Biochemist: The target is a reductase C-terminal domain-containing protein from a Gammaproteobacteria bacterium: MPWFWSDQFDLKLVIVGVSHGYDTVILRGAPASRSFSACYLRGGELIAIDTVNAPKDQMAARKLIAAHVRPSPDKLADPAIPLKDTF

The starting nanobody, numbered sequentially along its chain, is: QVQLQESGGGLVQAGGSLRLSCAASGSTSNIRYMGWYRQAPGKEREFVATINSGGVAIYADSVKGRFTISRDNAKNTVYLQMNSLKPEDTAVYYCAVLVSKNPYGGYLYSYWGQGTQVTVSS

Predicted structure:
């Protein structure tokens, strides 16, 4: 049963990567807006990302995780900068 | 592969508080979200709150400001502090977790607890 597909809750969640072992979480956007991404880093590498109602980040996420990118934290925290331009 | 044990339900007067707990065991290292849903008699199961492994929480509008979700990753346990309880909060509360096992994304696996009854009397 998908917990994000209730008619009472308008969230589209896409999870990429495995967050185990992260040391830092950086937000793109705000959870209160119900449109954001949570980026999990380990030693500077982006190892996982949750995208919530964030279609541009969702589209980029798999490639970045597969490429083992090391984004700048300041750029990563700025949702105006596309994910592809953060490393 | 994940077993969930809920606790903390019960009977409480309106305006009171309860704290729910849910401990996960089994293959717990990949649990990404831990959260709570509830189902009142004759109604569909509804979302209450969830928290990701990084501590980021999302709440249903009906519980914002009254309920607080928190998580202890070392113990694989999620908590729901329920304050200012109303009779409308009466329901079976289910713990649920989402697991991501694929490093390149894709399918999410959900596991559910058996539920714990919360009854709020006027």
């Amino acid at each position: 049963m998908p917990w994000f597909w209730s008619d009472q809750f308008d969230l589209k969640l896409v999870i990429v990567g495995v967050s185990h072992g992260y040391d830092t979480v950086i937000l793109r956007g705000a959870p209160a807006s119900r449109s954001f991404s949570a980026c999990y880093l380990r030693g500077g590498e982006l190892i996982a990302i949750d995208t919530v109602n964030a279609p541009k980040d969702q589209m980029a996420a798999r490639k970045l995780i597969a490429a083992h990118v090391r984004p700048s934290p300041d750029k990563l925290a700025d949702p105006a900068i596309p994910l592809k331009d953060t490393f | 592969q994940v077993q969930l044990q809920e606790s903390g339900g019960g009977l409480v007067q309106a305006g009171g508080s309860l704290r729910l707990s849910c401990a996960a065991s089994g293959s717990t290292s990949n649990i990404r979200y831990m959260g709570w849903y509830r189902q009142a008699p004759g109604k569909e199961r509804e979302f209450v709150a969830t928290i990701n492994s990084g501590g980021v929480a999302i709440y249903a509008d009906s519980v914002k400001g009254r309920f607080t979700i928190s998580r202890d990753n070392a113990k694989n346990t999620v908590y729901l502090q329920m304050n200012s309880l109303k009779p409308e909060d009466t329901a079976v509360y289910y713990c649920a977790v989402l697991v991501s096992k694929n490093p390149y994304g894709g399918y999410l696996y959900s596991y559910w607890g058996q539920g714990t009854q919360v009854t709020v009397s006027s």

Structural biologist: All structures and binding effects here are computed predictions, with no experimental measurements behind them.

Biochemist: Give me a call on the binder mutant G54I/Y104I/G105Q: keep, cut, or indifferent?

Structural biologist: Cut; predicted binding worsens. In CDR2, I54 settles against target Y22 and V25, but nearby binder N52 loses its hydrogen bonds to target Y40 and D50. In CDR3, position 104 lets go of target A66, and its backbone bond to target R62 passes to Q105. Framework Y37 also leaves target W3. The losses plausibly outweigh the new packing.

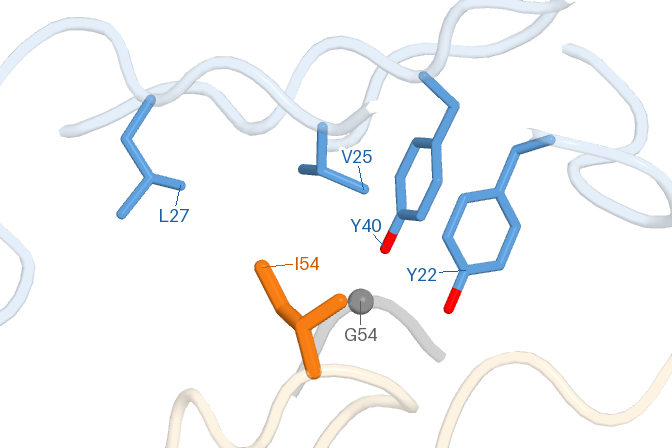
G54I beside target Y22, V25 and Y40, with the old side chain gray, the new one orange and target residues blue. Dashes in these pictures mark polar contacts in a single prediction; the description keeps to bonds found in a majority of the models.

Biochemist: Assuming R32M/S100W/K101F were built, would it beat the parent sequence at binding?

Structural biologist: Probably not; it is predicted to fall far short, with no reliable placement on the target. In CDR1, R32 normally forms a salt bridge with target D50 and hydrogen bonds to the target backbone at V16, G17 and I49. Methionine can do neither, though the two bulky CDR3 substitutions may share the blame.

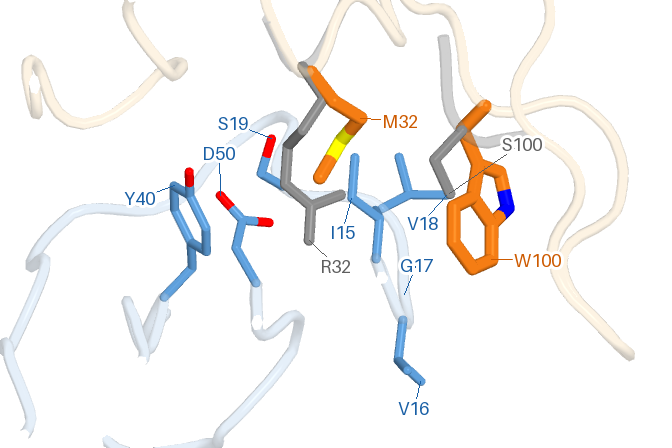
R32M and S100W laid onto the parent pose, near target V16, G17 and D50.

Biochemist: Is I58V/P103Q bad news for binding?

Structural biologist: Yes, the prediction is bad news. V58 in CDR2 still rests on target F36, and Q103 in CDR3 keeps the backbone bond to target G17. However, binder Y59 loses its backbone bond to target R34. A shorter side chain or the loss of proline's rigidity might shift the fit.

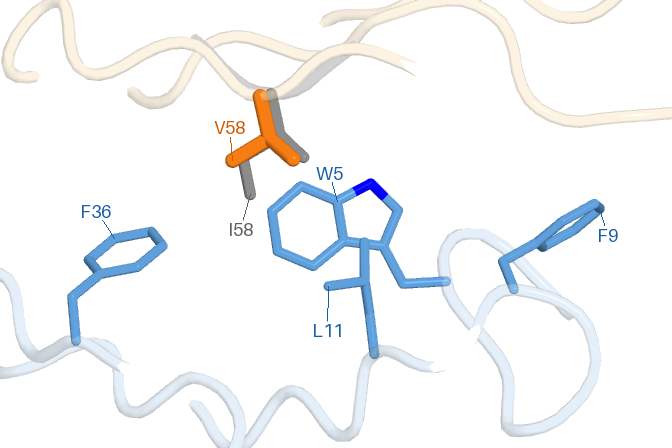
I58V with target W5, F9, L11 and F36.

Biochemist: What's your call on Y59Q: keep, cut, or indifferent?

Structural biologist: Indifferent; modelled binding is flat, so the parent sequence stays. This CDR2 residue bonds to target R34 through its own backbone, which glutamine supplies just as tyrosine does.

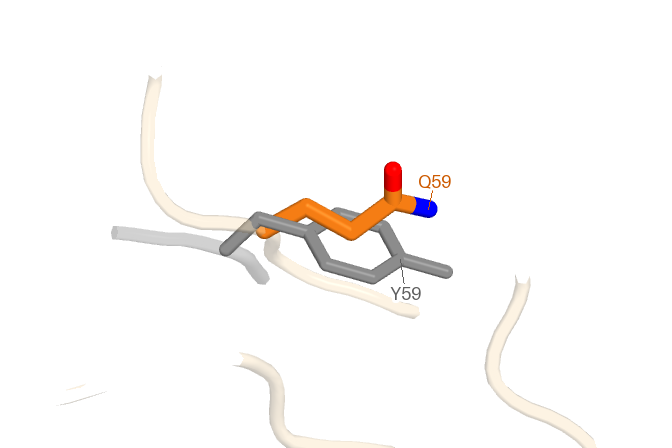
Y59Q, with no target residue close enough to draw.

Biochemist: Would R32K/V56K/I58Y outdo the parent sequence?

Structural biologist: Probably not; expected binding is far worse, and the bound arrangement is uncertain. K32 keeps the charge but lacks arginine's broad array of hydrogen-bond donors. V56K puts a charge where CDR2 meets the nonpolar target residues L27, P31 and F36, and I58Y adds bulk beside it. Any of these could hurt.

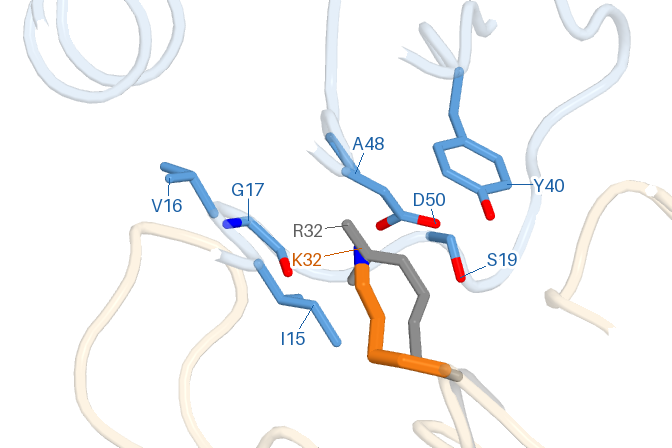
R32K laid onto the parent pose, near target V16, G17 and D50.

Biochemist: Does S53I/G105Y spell trouble for binding?

Structural biologist: No, it is predicted to be neither good nor bad, and isn't kept. In CDR2, I53 trades serine's hydrogen bond to target S19 for packing against target Y22 and Y40, perhaps an even exchange. Y105 in CDR3 only grazes target R62.

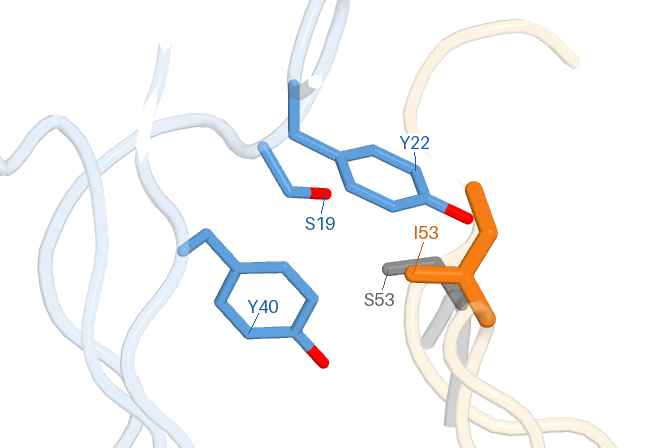
S53I with target S19, Y22 and Y40.

Biochemist: Keep, cut, or indifferent on N102Y?

Structural biologist: Indifferent; computed binding is level, and the parent sequence stands. This CDR3 asparagine only brushes target G17 and V18, and tyrosine merely skims G17, so the ring apparently finds nothing to grip.

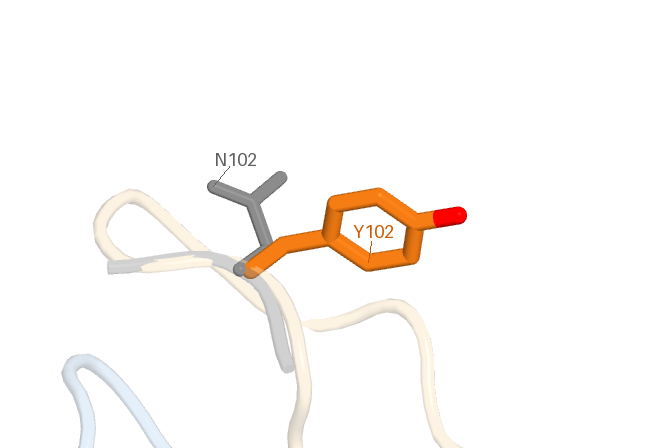
N102Y, with no target residue near enough to show.

Biochemist: If R32K/N52S/L98V were made, would it bind better than the parent sequence?

Structural biologist: Probably not; it is modelled to fall short, without a dependable pose. Besides replacing R32, it shortens N52, which bonds to target Y40 and D50, and CDR3's L98, which leans on target W3. The smaller side chains may fail to reach those partners.

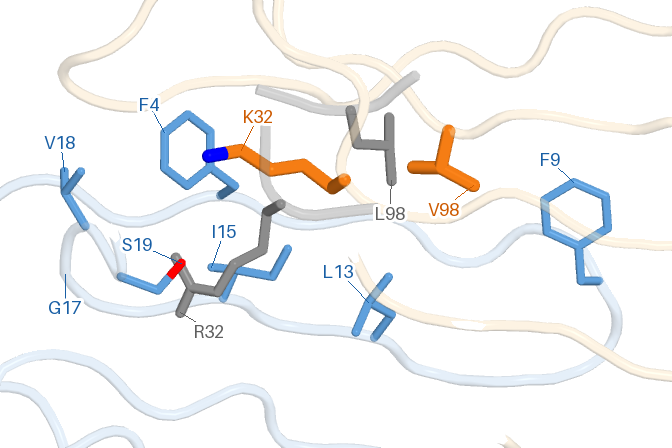
R32K and L98V with target F4, L13, I15 and G17.

Biochemist: Is R32K/Y33F/P103S bad news?

Structural biologist: Yes, very bad news for predicted binding, and no trustworthy complex emerges. It removes the hydroxyl that CDR1's Y33 offers target D50, and the proline beside target G17. Losing R32 is the recurring suspect, but this mutant cannot separate the three.

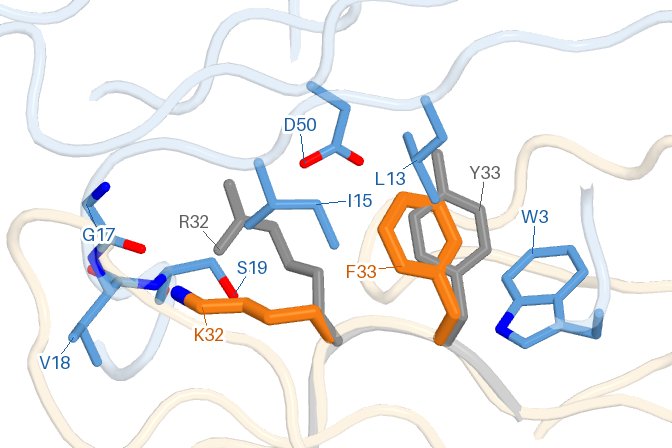
R32K and Y33F laid onto the parent pose, near target L13, I15 and D50.

Biochemist: Give me a call on G54E/G105P.

Structural biologist: Cut; predicted binding worsens sharply. G54 lies lightly against target Y22, V25 and Y40, and G105 near target I15 to G17 and R62. Glycine may provide room or flexibility that glutamate or proline denies, but without a credible pose, contacts can't settle it.

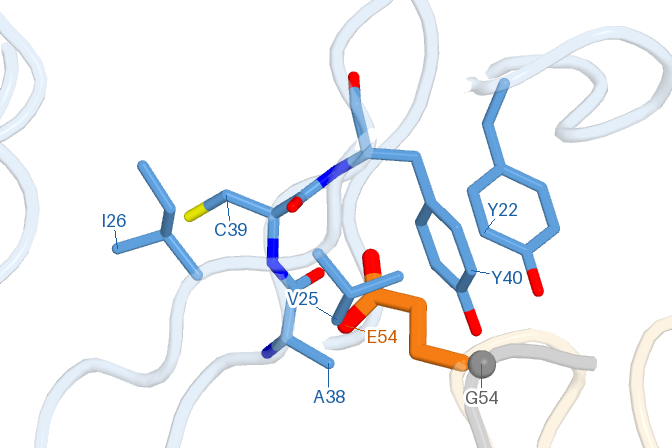
G54E laid onto the parent pose, near target Y22, V25 and Y40.

Biochemist: Would N52D/I58F/N102D beat the parent sequence?

Structural biologist: Probably not; it is expected to trail badly, and its placement is unresolved. N52D swaps a hydrogen-bond donor for a negative charge beside target D50, which suggests repulsion. A larger ring against target F36, or the second aspartate in CDR3, could contribute.

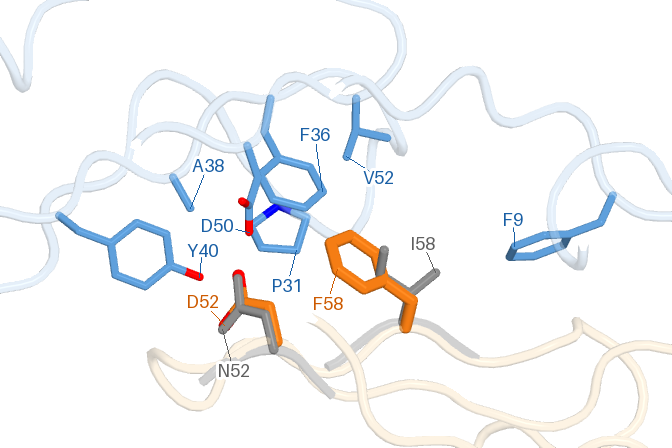
I58F and N52D laid onto the parent pose, near target F36, Y40 and D50.

Biochemist: Is R32K/N52S/L98S bad for binding?

Structural biologist: Yes, the predicted loss is large, again with no settled pose. It differs from R32K/N52S/L98V only at 98 and fares worse, hinting that this position near target W3 prefers a hydrophobic side chain.

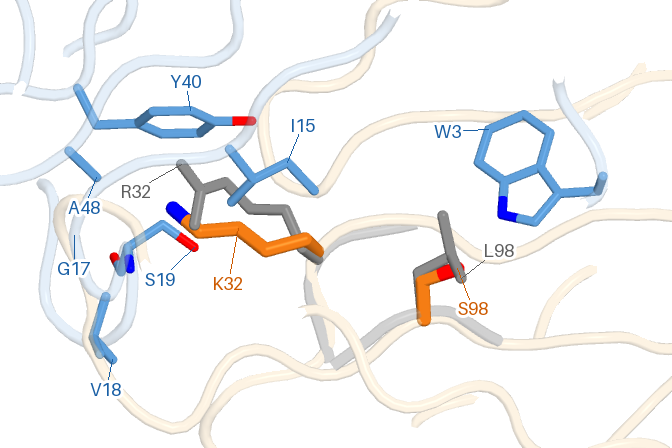
R32K and L98S laid onto the parent pose, near target W3, I15 and G17.

Biochemist: Y33F alone: keep, cut, or indifferent?

Structural biologist: Keep; predicted binding improves, and this becomes the parent sequence. The ring still lies against target L13, I15 and D50 and now reaches target W5. Its hydrogen bond to D50 disappears, as does binder Y37's contact with target W3. This largely nonpolar site may not repay the cost of burying a hydroxyl. So Y33F by itself is unlikely to explain the R32K/Y33F/P103S result.

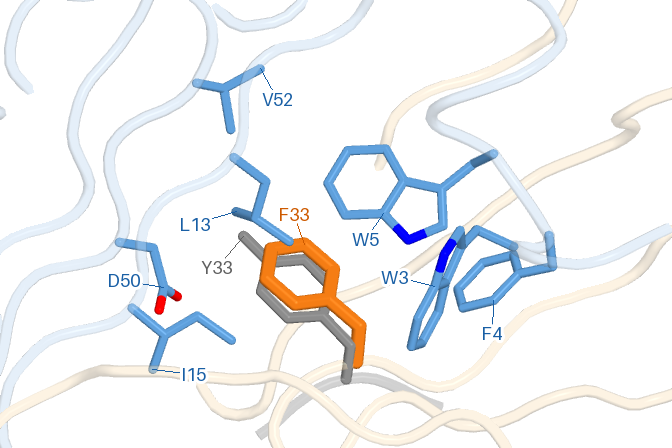
Y33F with target W3, W5, L13, I15 and D50.

Biochemist: Assuming N30D/Y59F were built on that, would it bind better?

Structural biologist: Most likely, yes; the prediction improves, and both carry forward. N30 in CDR1 has no stable partner, whereas D30 sits against target V18 and hydrogen bonds to both the backbone and side chain of target S19. A carboxylate suits those donors. F59 simply retains the backbone bond to target R34, so D30 is the likelier contributor, though it isn't tested alone.

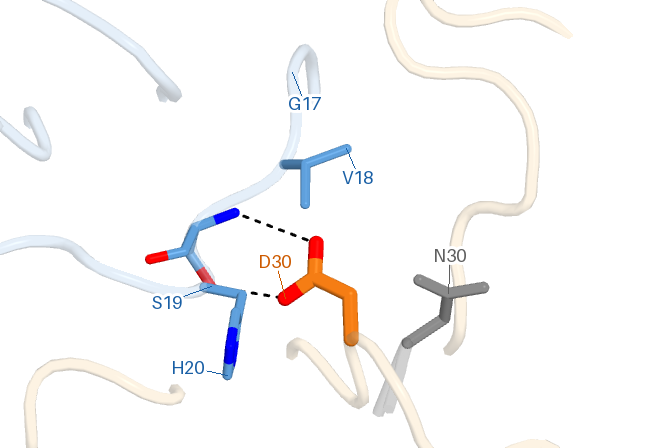
N30D with target G17, V18, S19 and H20.

Biochemist: Is L98I/S110G bad news?

Structural biologist: No, neither good nor bad in the prediction, so the parent sequence holds. There, L98 contacts target W3, F4 and I15, while I98 only skims target L13 and I15. G110, also in CDR3, gives up serine's contact with target W3. The thinner packing doesn't explain the level result.

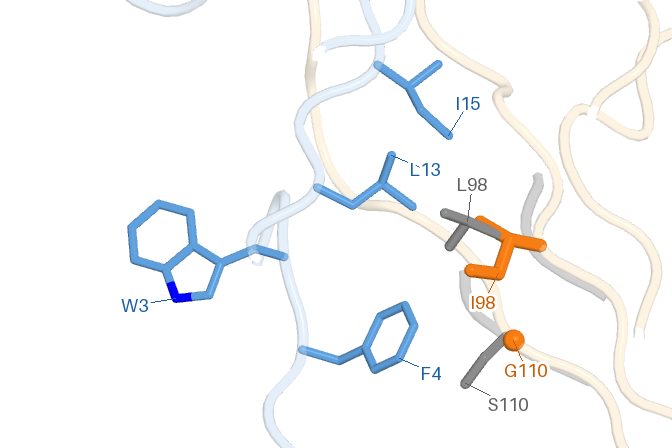
L98I and S110G with target W3, F4, L13 and I15.

Biochemist: Your call on F59Q/L98I/Y104Q?

Structural biologist: Keep; computed binding improves, and all three join the parent sequence. Q59 preserves the backbone bond to target R34. I98 holds target W3 and exchanges F4 and I15 for L13. Q104 trades packing against target A66 for a backbone bond to target R62. Meanwhile, binder I58 leaves target V52, and binder S110 leaves target W3. With such mixed changes, no single substitution earns the credit.

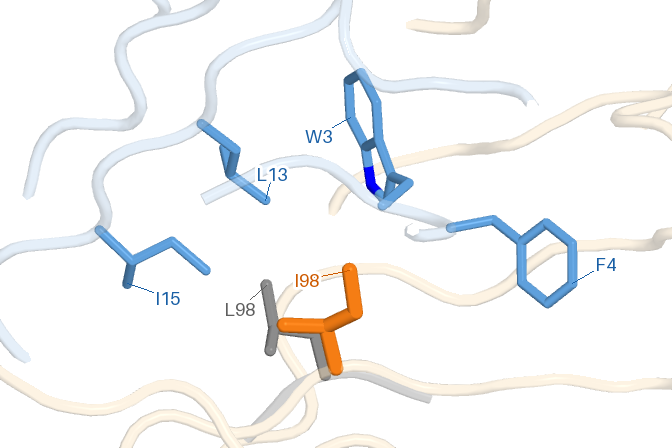
L98I with target W3, F4, L13 and I15.

Biochemist: Would D30E/S53D beat that parent sequence?

Structural biologist: Probably not; it is predicted to fall short. E30 keeps the charge but loses its hold on target V18 and S19, suggesting that length matters. D53 retains serine's bonds to target S19 and Y22, although its charge may be costly to bury. Binder I58 also slips off target R34.

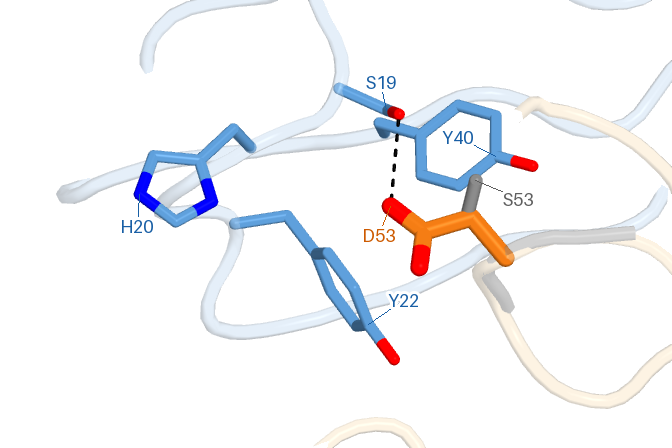
S53D with target S19, H20, Y22 and Y40.

Biochemist: Is R32L bad news for binding?

Structural biologist: Yes, modelled binding is far worse, with no convincing bound position. Leucine can neither pair with target D50 nor donate side-chain hydrogen bonds to the target backbone at V16, G17 and I49. As a lone substitution, it ties the loss directly to position 32.

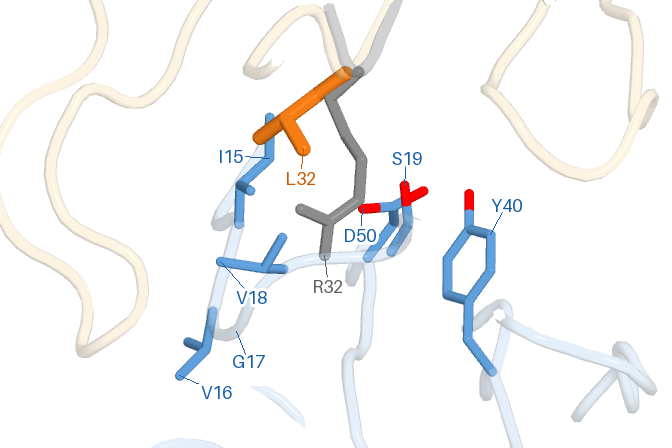
R32L laid onto the parent pose, near target V16, G17 and D50.

Biochemist: Which design comes out best overall?

Structural biologist: The one carrying N30D/Y33F/Y59Q/L98I/Y104Q, which has a confidently modelled interface and is predicted to bind far better than the start: QVQLQESGGGLVQAGGSLRLSCAASGSTSDIRFMGWYRQAPGKEREFVATINSGGVAIQADSVKGRFTISRDNAKNTVYLQMNSLKPEDTAVYYCAVIVSKNPQGGYLYSYWGQGTQVTVSS

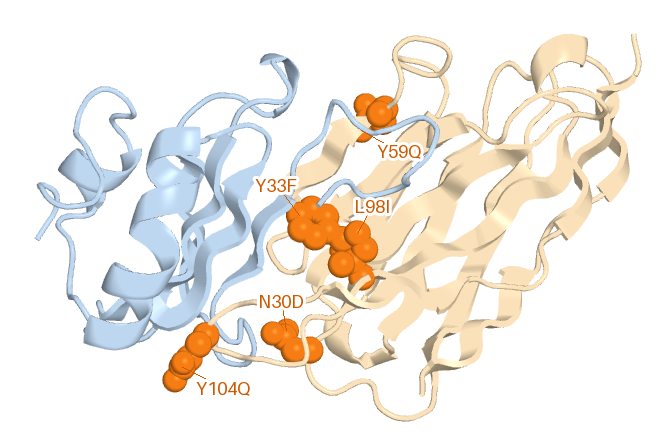
The whole final complex, with the target pale blue, the binder pale orange and side chains that differ from the start as orange spheres.

Biochemist: So what does this target want from a binder?

Structural biologist: Above all, the predictions favor arginine at binder position 32, engaging target D50 and the nearby backbone. Around it they favor asparagine at 52 for target Y40 and D50, a short acceptor such as aspartate at 30 for target S19, and phenylalanine over tyrosine at 33.

They also favor hydrophobic side chains on two patches: binder F33, I98 and L108 across target W3, L13 and I15, and binder V56 and I58 around target F36. Binder D61 pairs with target R34, though no mutant probes it. Positions 59 and 104 bond through their backbones and accommodate glutamine.

The clearest thing to avoid is replacing R32, since every mutant lacking it is predicted to bind worse, even with lysine. More tentatively, because these come only in combinations, avoid new charges at 52, 53, 54 or 56, glutamate at 30, bulk at 54, serine at 98 and proline at 105.